# An antibody Fv against a Salinivibrio transcriptional regulator

An arginine near the end of a target helix lay where both antibody chains met it, with aromatic side chains from the heavy chain (HC) against it and an aspartate from the light chain (LC) pairing with its charge. The target was a transcriptional regulator from Salinivibrio, possibly a single domain of it. All structures and outcomes here came from a structural model and are plausible predictions, untested by experiment.

Target: MNNSLNADEMRAELAADAFVAYVRLLSLHSSDKAQAIKEIAGCTGKSEVTVRGWQKRGVQGRDNAVVMCQFAQLRGFYFGIHMLMPTEKVVARYIDIERARLGYAA

Starting design: VH: EVQLVESGGGLVQPGGSLRLSCAASGFTLSKREIHWVRQAPGKGLEWVASIHKRIDRKSYADSVKGRFTISADTSKNTAYLQMNSLRAEDTAVYYCARTGVSGGWFIPGMDYWGQGTLVTVSS VL: DIQMTQSPSSLSASVGDRVTITCRASQSIDDDLAWYQQKPGKAPKLLIYSASSLQSGVPSRFSGSRSGTDFTLTISSLQPEDFATYYCQQEYDDSPILTFGQGTKVEIK

Predicted structure:
Amino acid sequence: MNNSLNADEMRAELAADAFVAYVRLLSLHSSDKAQAIKEIAGCTGKSEVTVRGWQKRGVQGRDNAVVMCQFAQLRGFYFGIHMLMPTEKVVARYIDIERARLGYAA
Amino acid sequence: EVQLVESGGGLVQPGGSLRLSCAASGFTLSKREIHWVRQAPGKGLEWVASIHKRIDRKSYADSVKGRFTISADTSKNTAYLQMNSLRAEDTAVYYCARTGVSGGWFIPGMDYWGQGTLVTVSS
Amino acid sequence: DIQMTQSPSSLSASVGDRVTITCRASQSIDDDLAWYQQKPGKAPKLLIYSASSLQSGVPSRFSGSRSGTDFTLTISSLQPEDFATYYCQQEYDDSPILTFGQGTKVEIK
């Protein structure tokens, strides 16, 4: 039943969800989501095109994630590096949560 | 096991409507970008629509804008394609597919496809 | 819209030949290109993602490359089971539109 809950898929989902959450939070401290994307491009030195793509894939590159965490702090909200770039331990925890939510008995 | 199963195809007259379903199993559909791709008999692949629930985005090919609507029902783990004002050129096999993952990242590519459902629009 | 111009439309080759299929994007799409194989009556099968990465279970005789907006699928030594139609497809991160090339039919003598 639950053969598709694997670490790679969960990590991809968590990373993308985290970036979208980051944009949403930043947009509350700026005029809208488009401005939030522009600000992220500014602080990371990446194009707006690249940054918009992170909505599908999550933030690319640890250096970019570090800068984003620092930028969040300057703008008054918290994002940890492990949220933007999920570790194996974080991924394993969320797999267990998802199994429980689907009623899977281990 | 990841599966996508299309249904709802059939014969319809021009101007008619059909709703296609794409039932997903083995993954959470609302966590993935889902695509409808069609193939007219003897022709190539044509992208039709995508739904990306994470960013609240629905996208359509120009040839179907205003006539087709993509949607998803999270509780049924199913995506839909509502096709209205059907035309002869909409005759095709309709596939659903999902965006793939490799190395812990979403990739540009559709890693699983359904077997397709035939829609025939004929007067 | 990003257009994908695929060539040739068809080709005929012998077993063992090196086969090259190209797609050109009408603008930069980075590496956001996939290659698919489709056999008659079947759904497409992903061969290459991210321009050059081989999908799991795909034979190593398949490879992909990029030079600017030109993308190439290569079959290093054509096998009888490689009779199929091949499609490229862009999924550029910023584009809400996905586009397939028109396909290349590979026929084996």

That arginine was R57. Its side of the site also included K56 and R52, while another helix presented the acidic D8, E9, E13 and D17. Antibody residues are marked HC or LC, and unmarked residues belong to the target. Numbering runs sequentially along each chain. Each round made one replacement in the best design so far and was judged against it.

## Round 1: HC I55V

HC I55, in CDR-H2, rested against Q55 and was shortened to valine. Predicted affinity decreased. The model could not place the variant with confidence, but the missing carbon may have been needed to reach Q55.

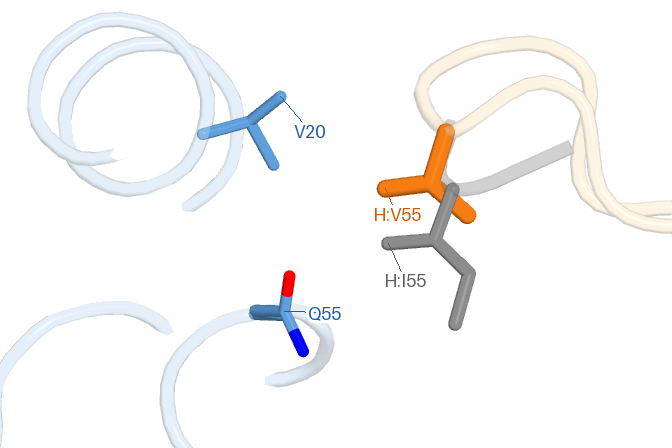
HC I55V is shown near target V20 and Q55, with the old side chain gray, the new one orange and target residues blue. Only one of the repeated predictions is pictured each time, with dashes for its possible hydrogen bonds; the text counts only contacts that most of the models share.

## Round 2: LC Y92W

LC Y92, in CDR-L3, lay against V49 and was exchanged for tryptophan. The replacement was predicted to be neutral, and tyrosine stayed. Tryptophan touched the same valine and found no new partner, so its larger ring apparently added little.

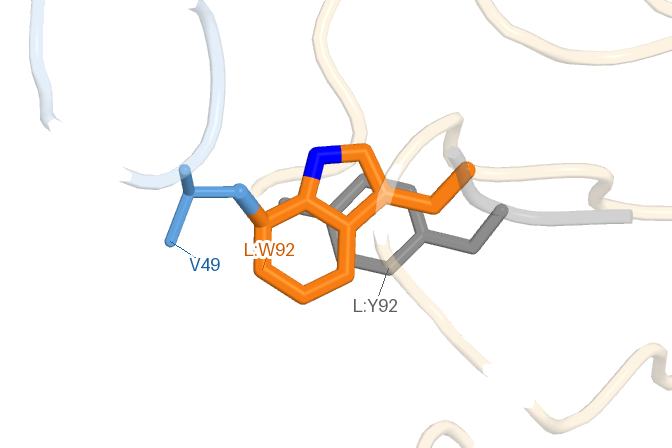
LC Y92W is shown beside target V49.

## Round 3: HC W105Q

Glutamine replaced HC W105, a CDR-H3 residue that contacted R11, R57, V59, Q60 and M85. The variant ranked lower. Its binding mode was uncertain, though a slender amide would probably cover far less of this surface than the broad indole ring.

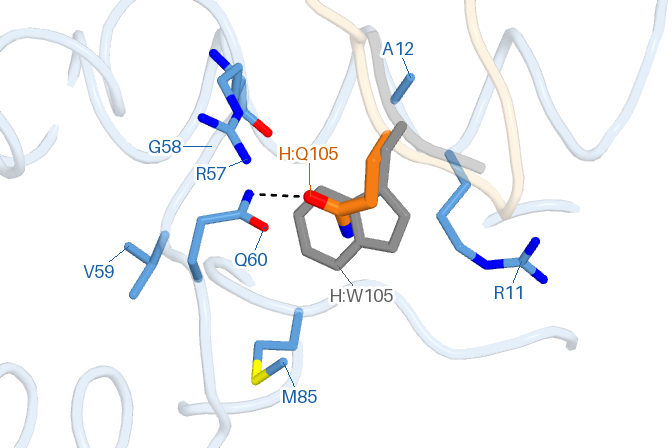
HC W105Q is shown among target R11, R57, V59, Q60 and M85.

## Round 4: HC R54I

HC R54, in CDR-H2, ran along A16, D17 and V20 and formed a salt bridge with D17. With isoleucine in its place, predicted affinity decreased sharply, and no reliable complex emerged. Arginine offers both a hydrocarbon stem and a charged tip, and isoleucine presumably could neither match that reach nor satisfy D17.

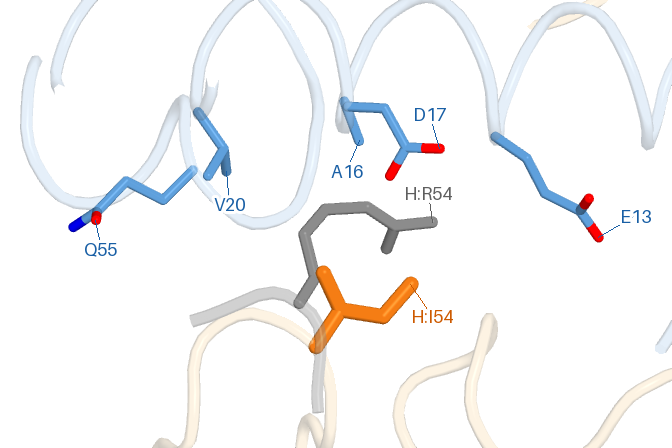
HC R54I is shown with target A16, D17 and V20.

## Round 5: HC F106V

The ring of HC F106, in CDR-H3, touched A12, E13 and A16 on one side of the site and R57 on the other. Valine here was predicted to be strongly deleterious. The model did not settle on a placement, but valine was probably too small to span the two surfaces.

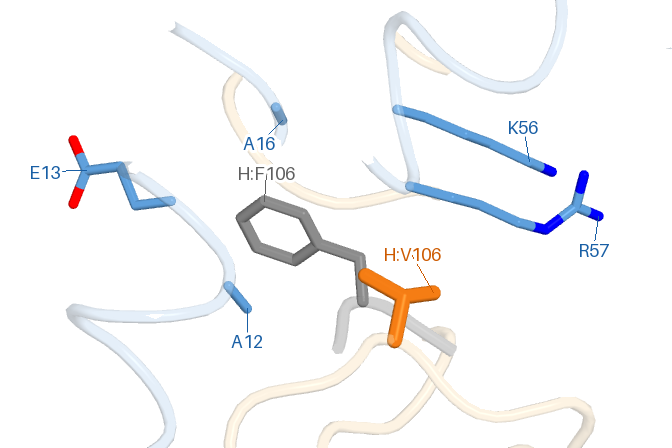
HC F106V is shown with target A12, E13, A16 and R57.

## Round 6: HC I55T

Threonine replaced HC I55, the residue lying against Q55. This design ranked much lower and had no dependable modelled position. Threonine is about the size of valine but polar, so the steeper loss suggested that both length and nonpolar character mattered here.

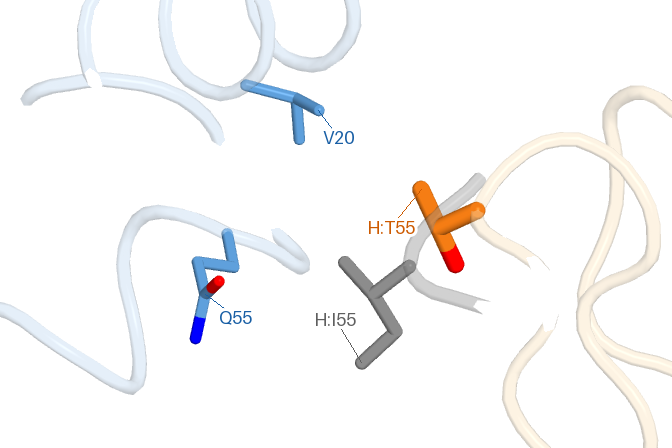
HC I55T, laid onto the earlier design's pose, is shown near target V20 and Q55.

## Round 7: LC D30R

LC D30, in CDR-L1, had no consistent contact with the target and was changed to arginine. Predicted affinity increased, and this became the best design so far. LC R30 formed a hydrogen bond with T50. The longer side chain probably crossed a gap that aspartate could not, bringing hydrogen-bond donors to the threonine.

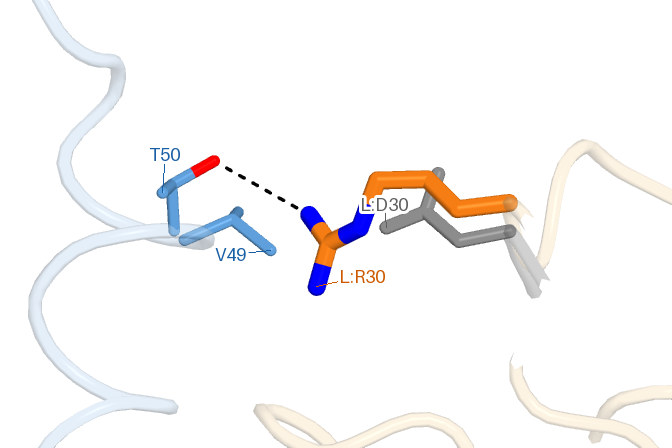
LC D30R is shown with target V49 and T50.

## Round 8: HC K31H

HC K31, in CDR-H1, leaned on E13 and paired with the charge of D17. Histidine in its place was predicted to be neutral and was not kept. It stayed against E13 and formed a hydrogen bond with it, which may have offset the loss of the D17 salt bridge.

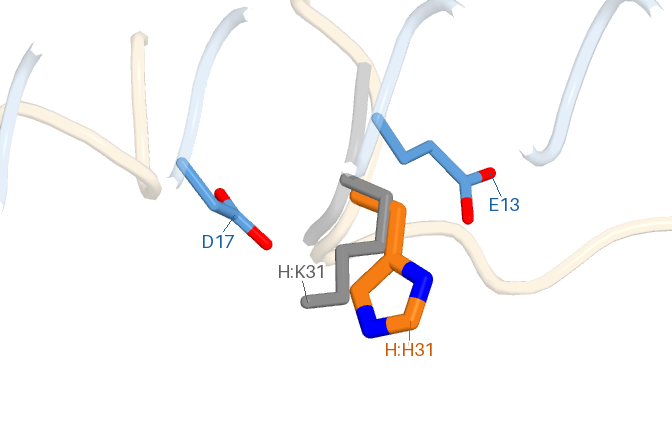
HC K31H is shown with target E13 and D17.

## Round 9: LC Y92M

Methionine took the place of LC Y92, the tyrosine against V49. The ranking was essentially unchanged, so tyrosine again stayed. Methionine left V49 and only grazed K56, while neighbouring LC E91 gained a salt bridge with K56. Either these changes balanced out or the ring contributed little.

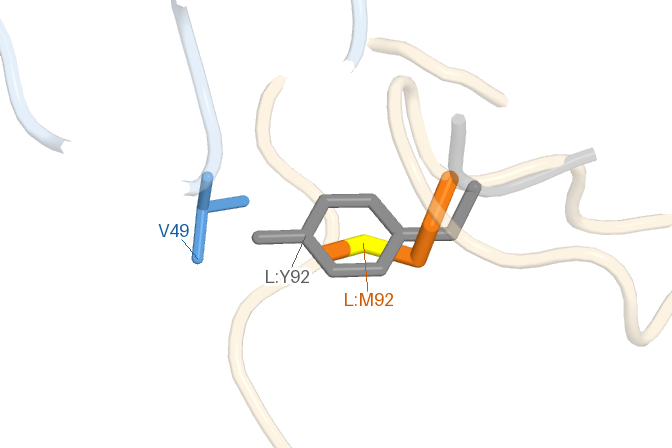
LC Y92M is shown near target V49.

## Round 10: HC F106V

Valine was tried again for HC F106, which contacted A12, E13, A16 and R57, now in the design carrying LC R30. Predicted affinity decreased steeply, and the complex was again poorly defined. The added LC hydrogen bond apparently could not compensate for losing the ring.

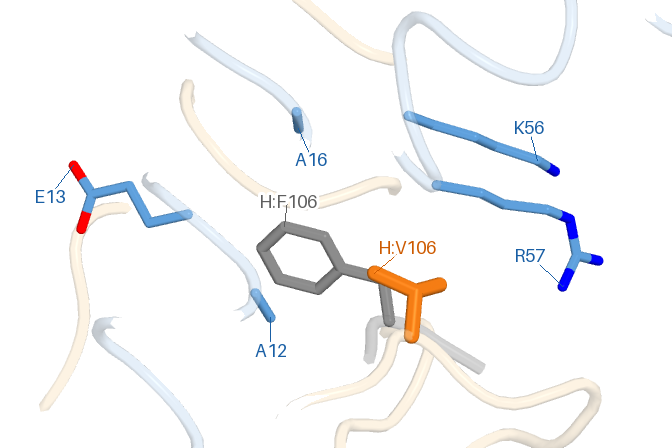
HC F106V is shown between target A12, E13 and A16 and target K56 and R57.

## Round 11: HC G104D

HC G104, in CDR-H3, used its backbone to form hydrogen bonds with R11 and with the backbone of A12. Aspartate here was predicted to be highly deleterious. No trustworthy arrangement was found, but such a close backbone approach probably left little room for a side chain, especially an acidic one near D8.

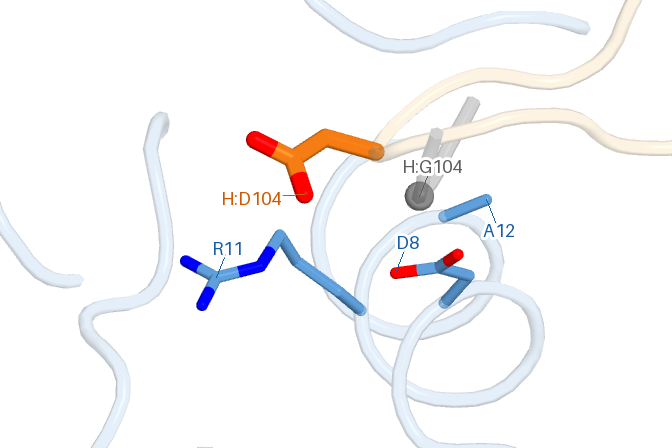
HC G104D is shown with target D8, R11 and A12.

## Round 12: HC K31R

Arginine replaced HC K31, which touched E13 and formed a salt bridge with D17. The replacement was predicted to be beneficial and was carried forward alongside LC R30. HC R31 still lay against E13 but made its salt bridges with E13 and E98, and HC R32 also gained one with E13. The longer reach and broad guanidinium group probably engaged these carboxylates better than lysine or histidine could.

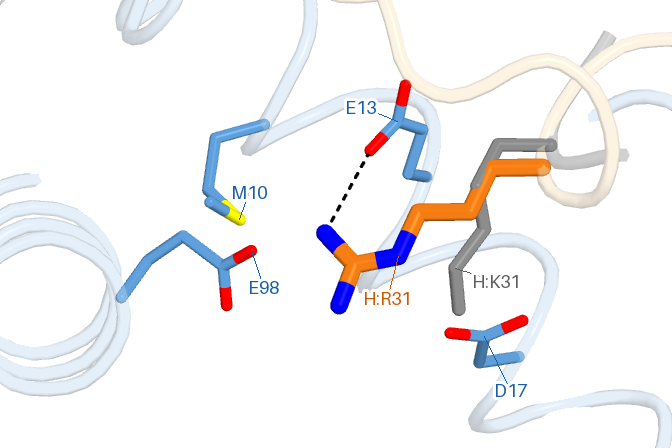
HC K31R is shown with target E13, D17 and E98.

## Round 13: HC W105D

HC W105, at this stage contacting R11, V59, Q60 and M85, was changed to aspartate. The variant ranked far lower. Aspartate only brushed A12, R57 and Q60. HC R31 lost its salt bridge with E13, and contacts from HC R32 to E9 and HC V101 to D8 disappeared.

HC T28 gained hydrogen bonds to E98 and R101, and HC I55 touched Q55, but these evidently fell short. Despite the arginines nearby, a negative charge seemed a poor substitute for the ring's surface.

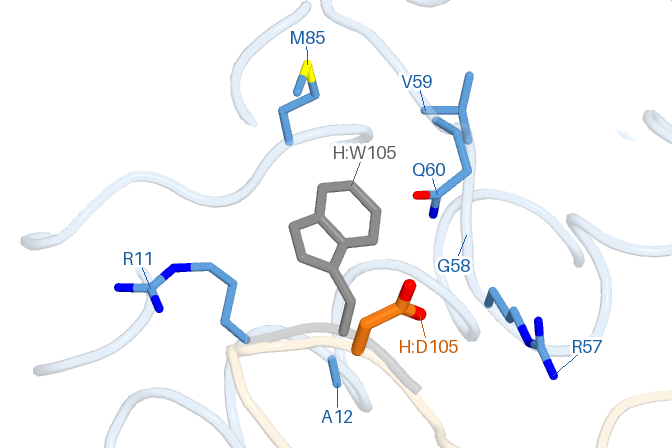
HC W105D is shown among target R11, A12, R57, V59, Q60 and M85.

## Round 14: HC W105E

Glutamate was next to replace HC W105 against R11, V59, Q60 and M85. Predicted affinity showed a large decrease, and the model gave no firm placement. Glutamine, aspartate and glutamate had all ranked below tryptophan, suggesting a need for aromatic or nonpolar bulk, with a negative charge possibly adding to the cost.

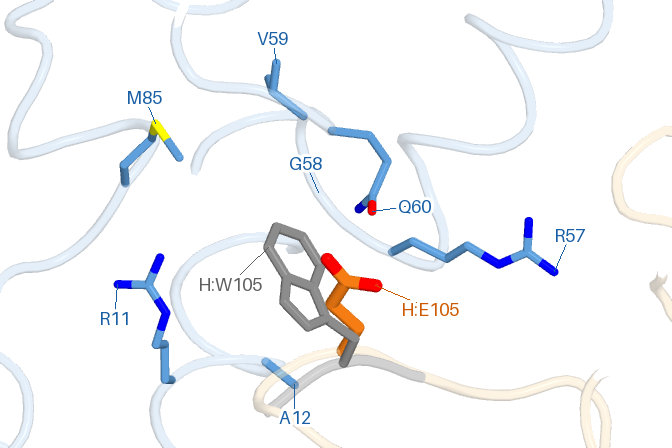
HC W105E is shown with target R11, R57, V59, Q60 and M85.

## Round 15: HC G104D

Aspartate again replaced HC G104, whose backbone bonded to R11 and A12, this time with HC R31 present. The result ranked much lower, with its position on the target unresolved. The new CDR-H1 salt bridges apparently did not relieve the constraint on CDR-H3.

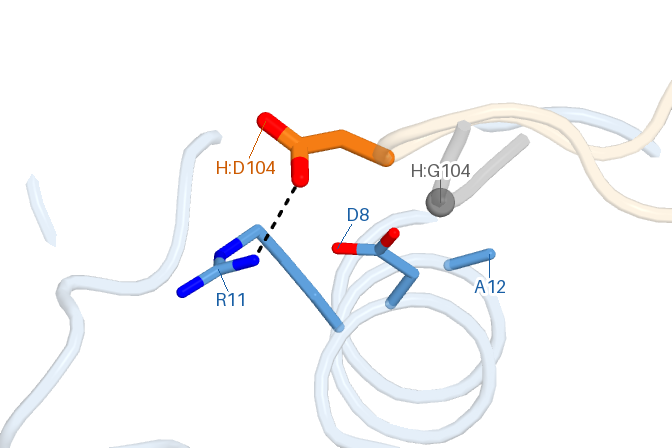
HC G104D is shown beside target D8, R11 and A12.

## Round 16: HC P108N

HC P108, in CDR-H3, sat against R57 and was changed to asparagine. Predicted affinity increased, making this the best design so far. HC N108 formed a hydrogen bond with R57, which proline's side chain cannot do.

Other contacts shifted too. HC E33 gained a salt bridge with K56, HC F106 settled against K56, and HC I55 met Q55. Meanwhile, R57 lost a hydrogen bond from the HC F106 backbone and its close packing with LC D93. The benefit may have come from the new bond, from a loop freed of proline's constraint, or from both.

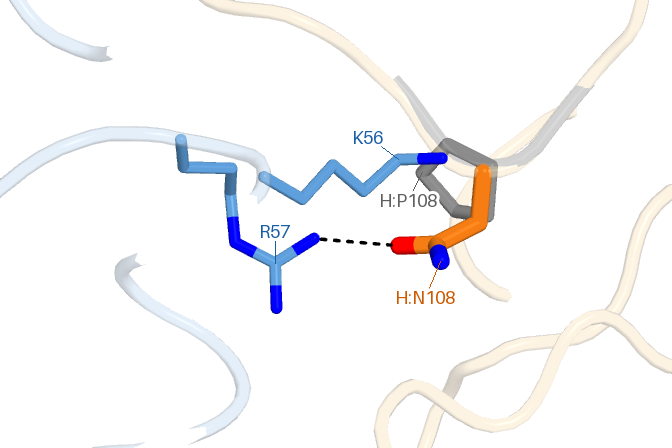
HC P108N is shown with target K56 and R57.

## Round 17: HC R31K

HC R31, which lay against E13 and paired with its charge, was returned to lysine. The reversal was predicted to be deleterious, so arginine stayed. Lysine still touched E13 but moved its salt bridge to D17. HC R32 lost its E13 salt bridge and its packing against E9, HC F106 left K56, and HC R57 came close to the like charge of K56. As in round 12, side-chain shape appeared to matter beyond charge alone.

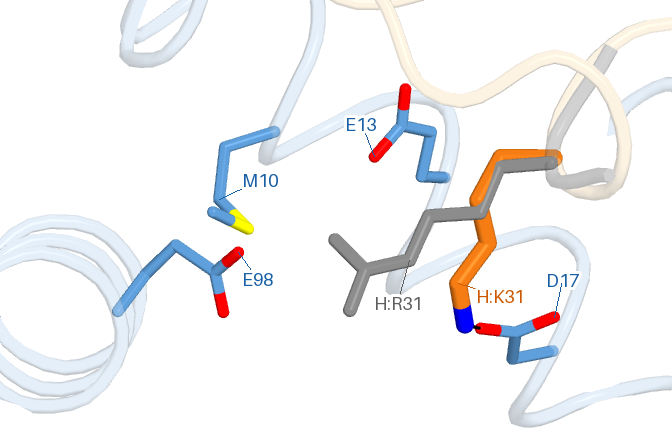
HC R31K is shown with target E13, D17 and E98.

## Round 18: HC G104D

HC G104, with its backbone bonds to R11 and A12, was changed to aspartate in the design carrying HC N108. Predicted affinity decreased greatly. This time the model did place the variant: the aspartate pressed against the similarly charged D8, and the backbone bonds were gone.

Contacts from HC R32 to E9, HC V101 to D8 and HC W105 to R11 were also lost. New ones appeared from HC G26 to S4, HC H52 to K56 and HC R54 to the E13 backbone. Crowding and repulsion probably displaced the loop, which would also fit the earlier results for this replacement.

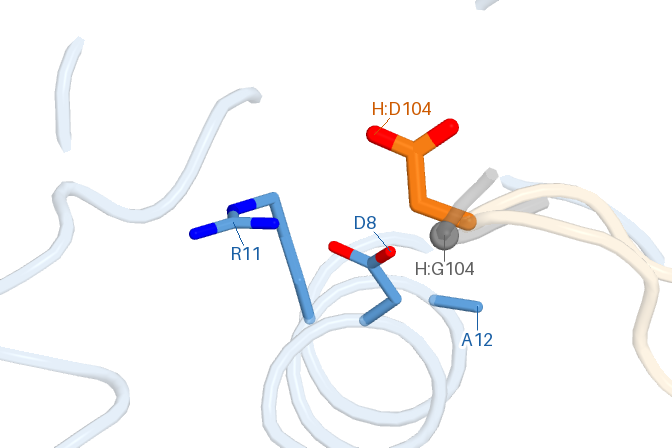
HC G104D is shown against target D8, R11 and A12.

## The final design

The best design overall came from round 16 and combined LC D30R, HC K31R and HC P108N. It ranked far higher than the starting design, and its interface was predicted with confidence.

Final design: VH: EVQLVESGGGLVQPGGSLRLSCAASGFTLSRREIHWVRQAPGKGLEWVASIHKRIDRKSYADSVKGRFTISADTSKNTAYLQMNSLRAEDTAVYYCARTGVSGGWFINGMDYWGQGTLVTVSS VL: DIQMTQSPSSLSASVGDRVTITCRASQSIRDDLAWYQQKPGKAPKLLIYSASSLQSGVPSRFSGSRSGTDFTLTISSLQPEDFATYYCQQEYDDSPILTFGQGTKVEIK

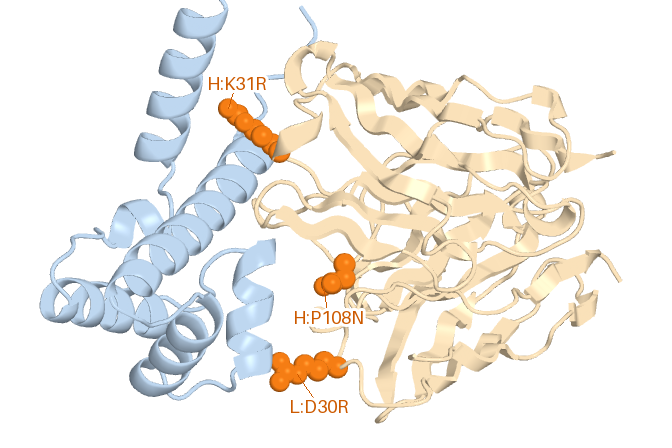
The whole final complex is shown with the target pale blue, the binder pale orange and side chains that differ from the start as orange spheres.

## What this target wants from a binder

The predictions favored a CDR-H3 with glycine at HC 104, bonding through its backbone to R11 and A12, followed by large aromatic residues. HC W105 covered R11, R57, V59 and Q60, and HC F106 spanned A12, E13, A16 and K56. Asparagine was preferred to proline at HC 108, where it bonded to R57.

Along the acidic helix, the model favored arginine at HC 31 for E13 and at HC 54 for D17. HC R32 and HC R98 paired with E9. On the basic side, HC E33 and LC E91 paired with K56, LC D93 with R57, and LC D94 with R52, although none of these six supporting positions was varied.

Toward the edges, the predictions favored isoleucine at HC 55 against Q55, and arginine at LC 30, which in the final model bonded to S47 and T50 and touched V49. LC 92 was permissive, accepting tyrosine, tryptophan or methionine about equally. They argued against aspartate at HC 104, polar or acidic replacements for HC W105, shorter side chains at HC 55 or HC 106, and giving up the arginine at HC 54.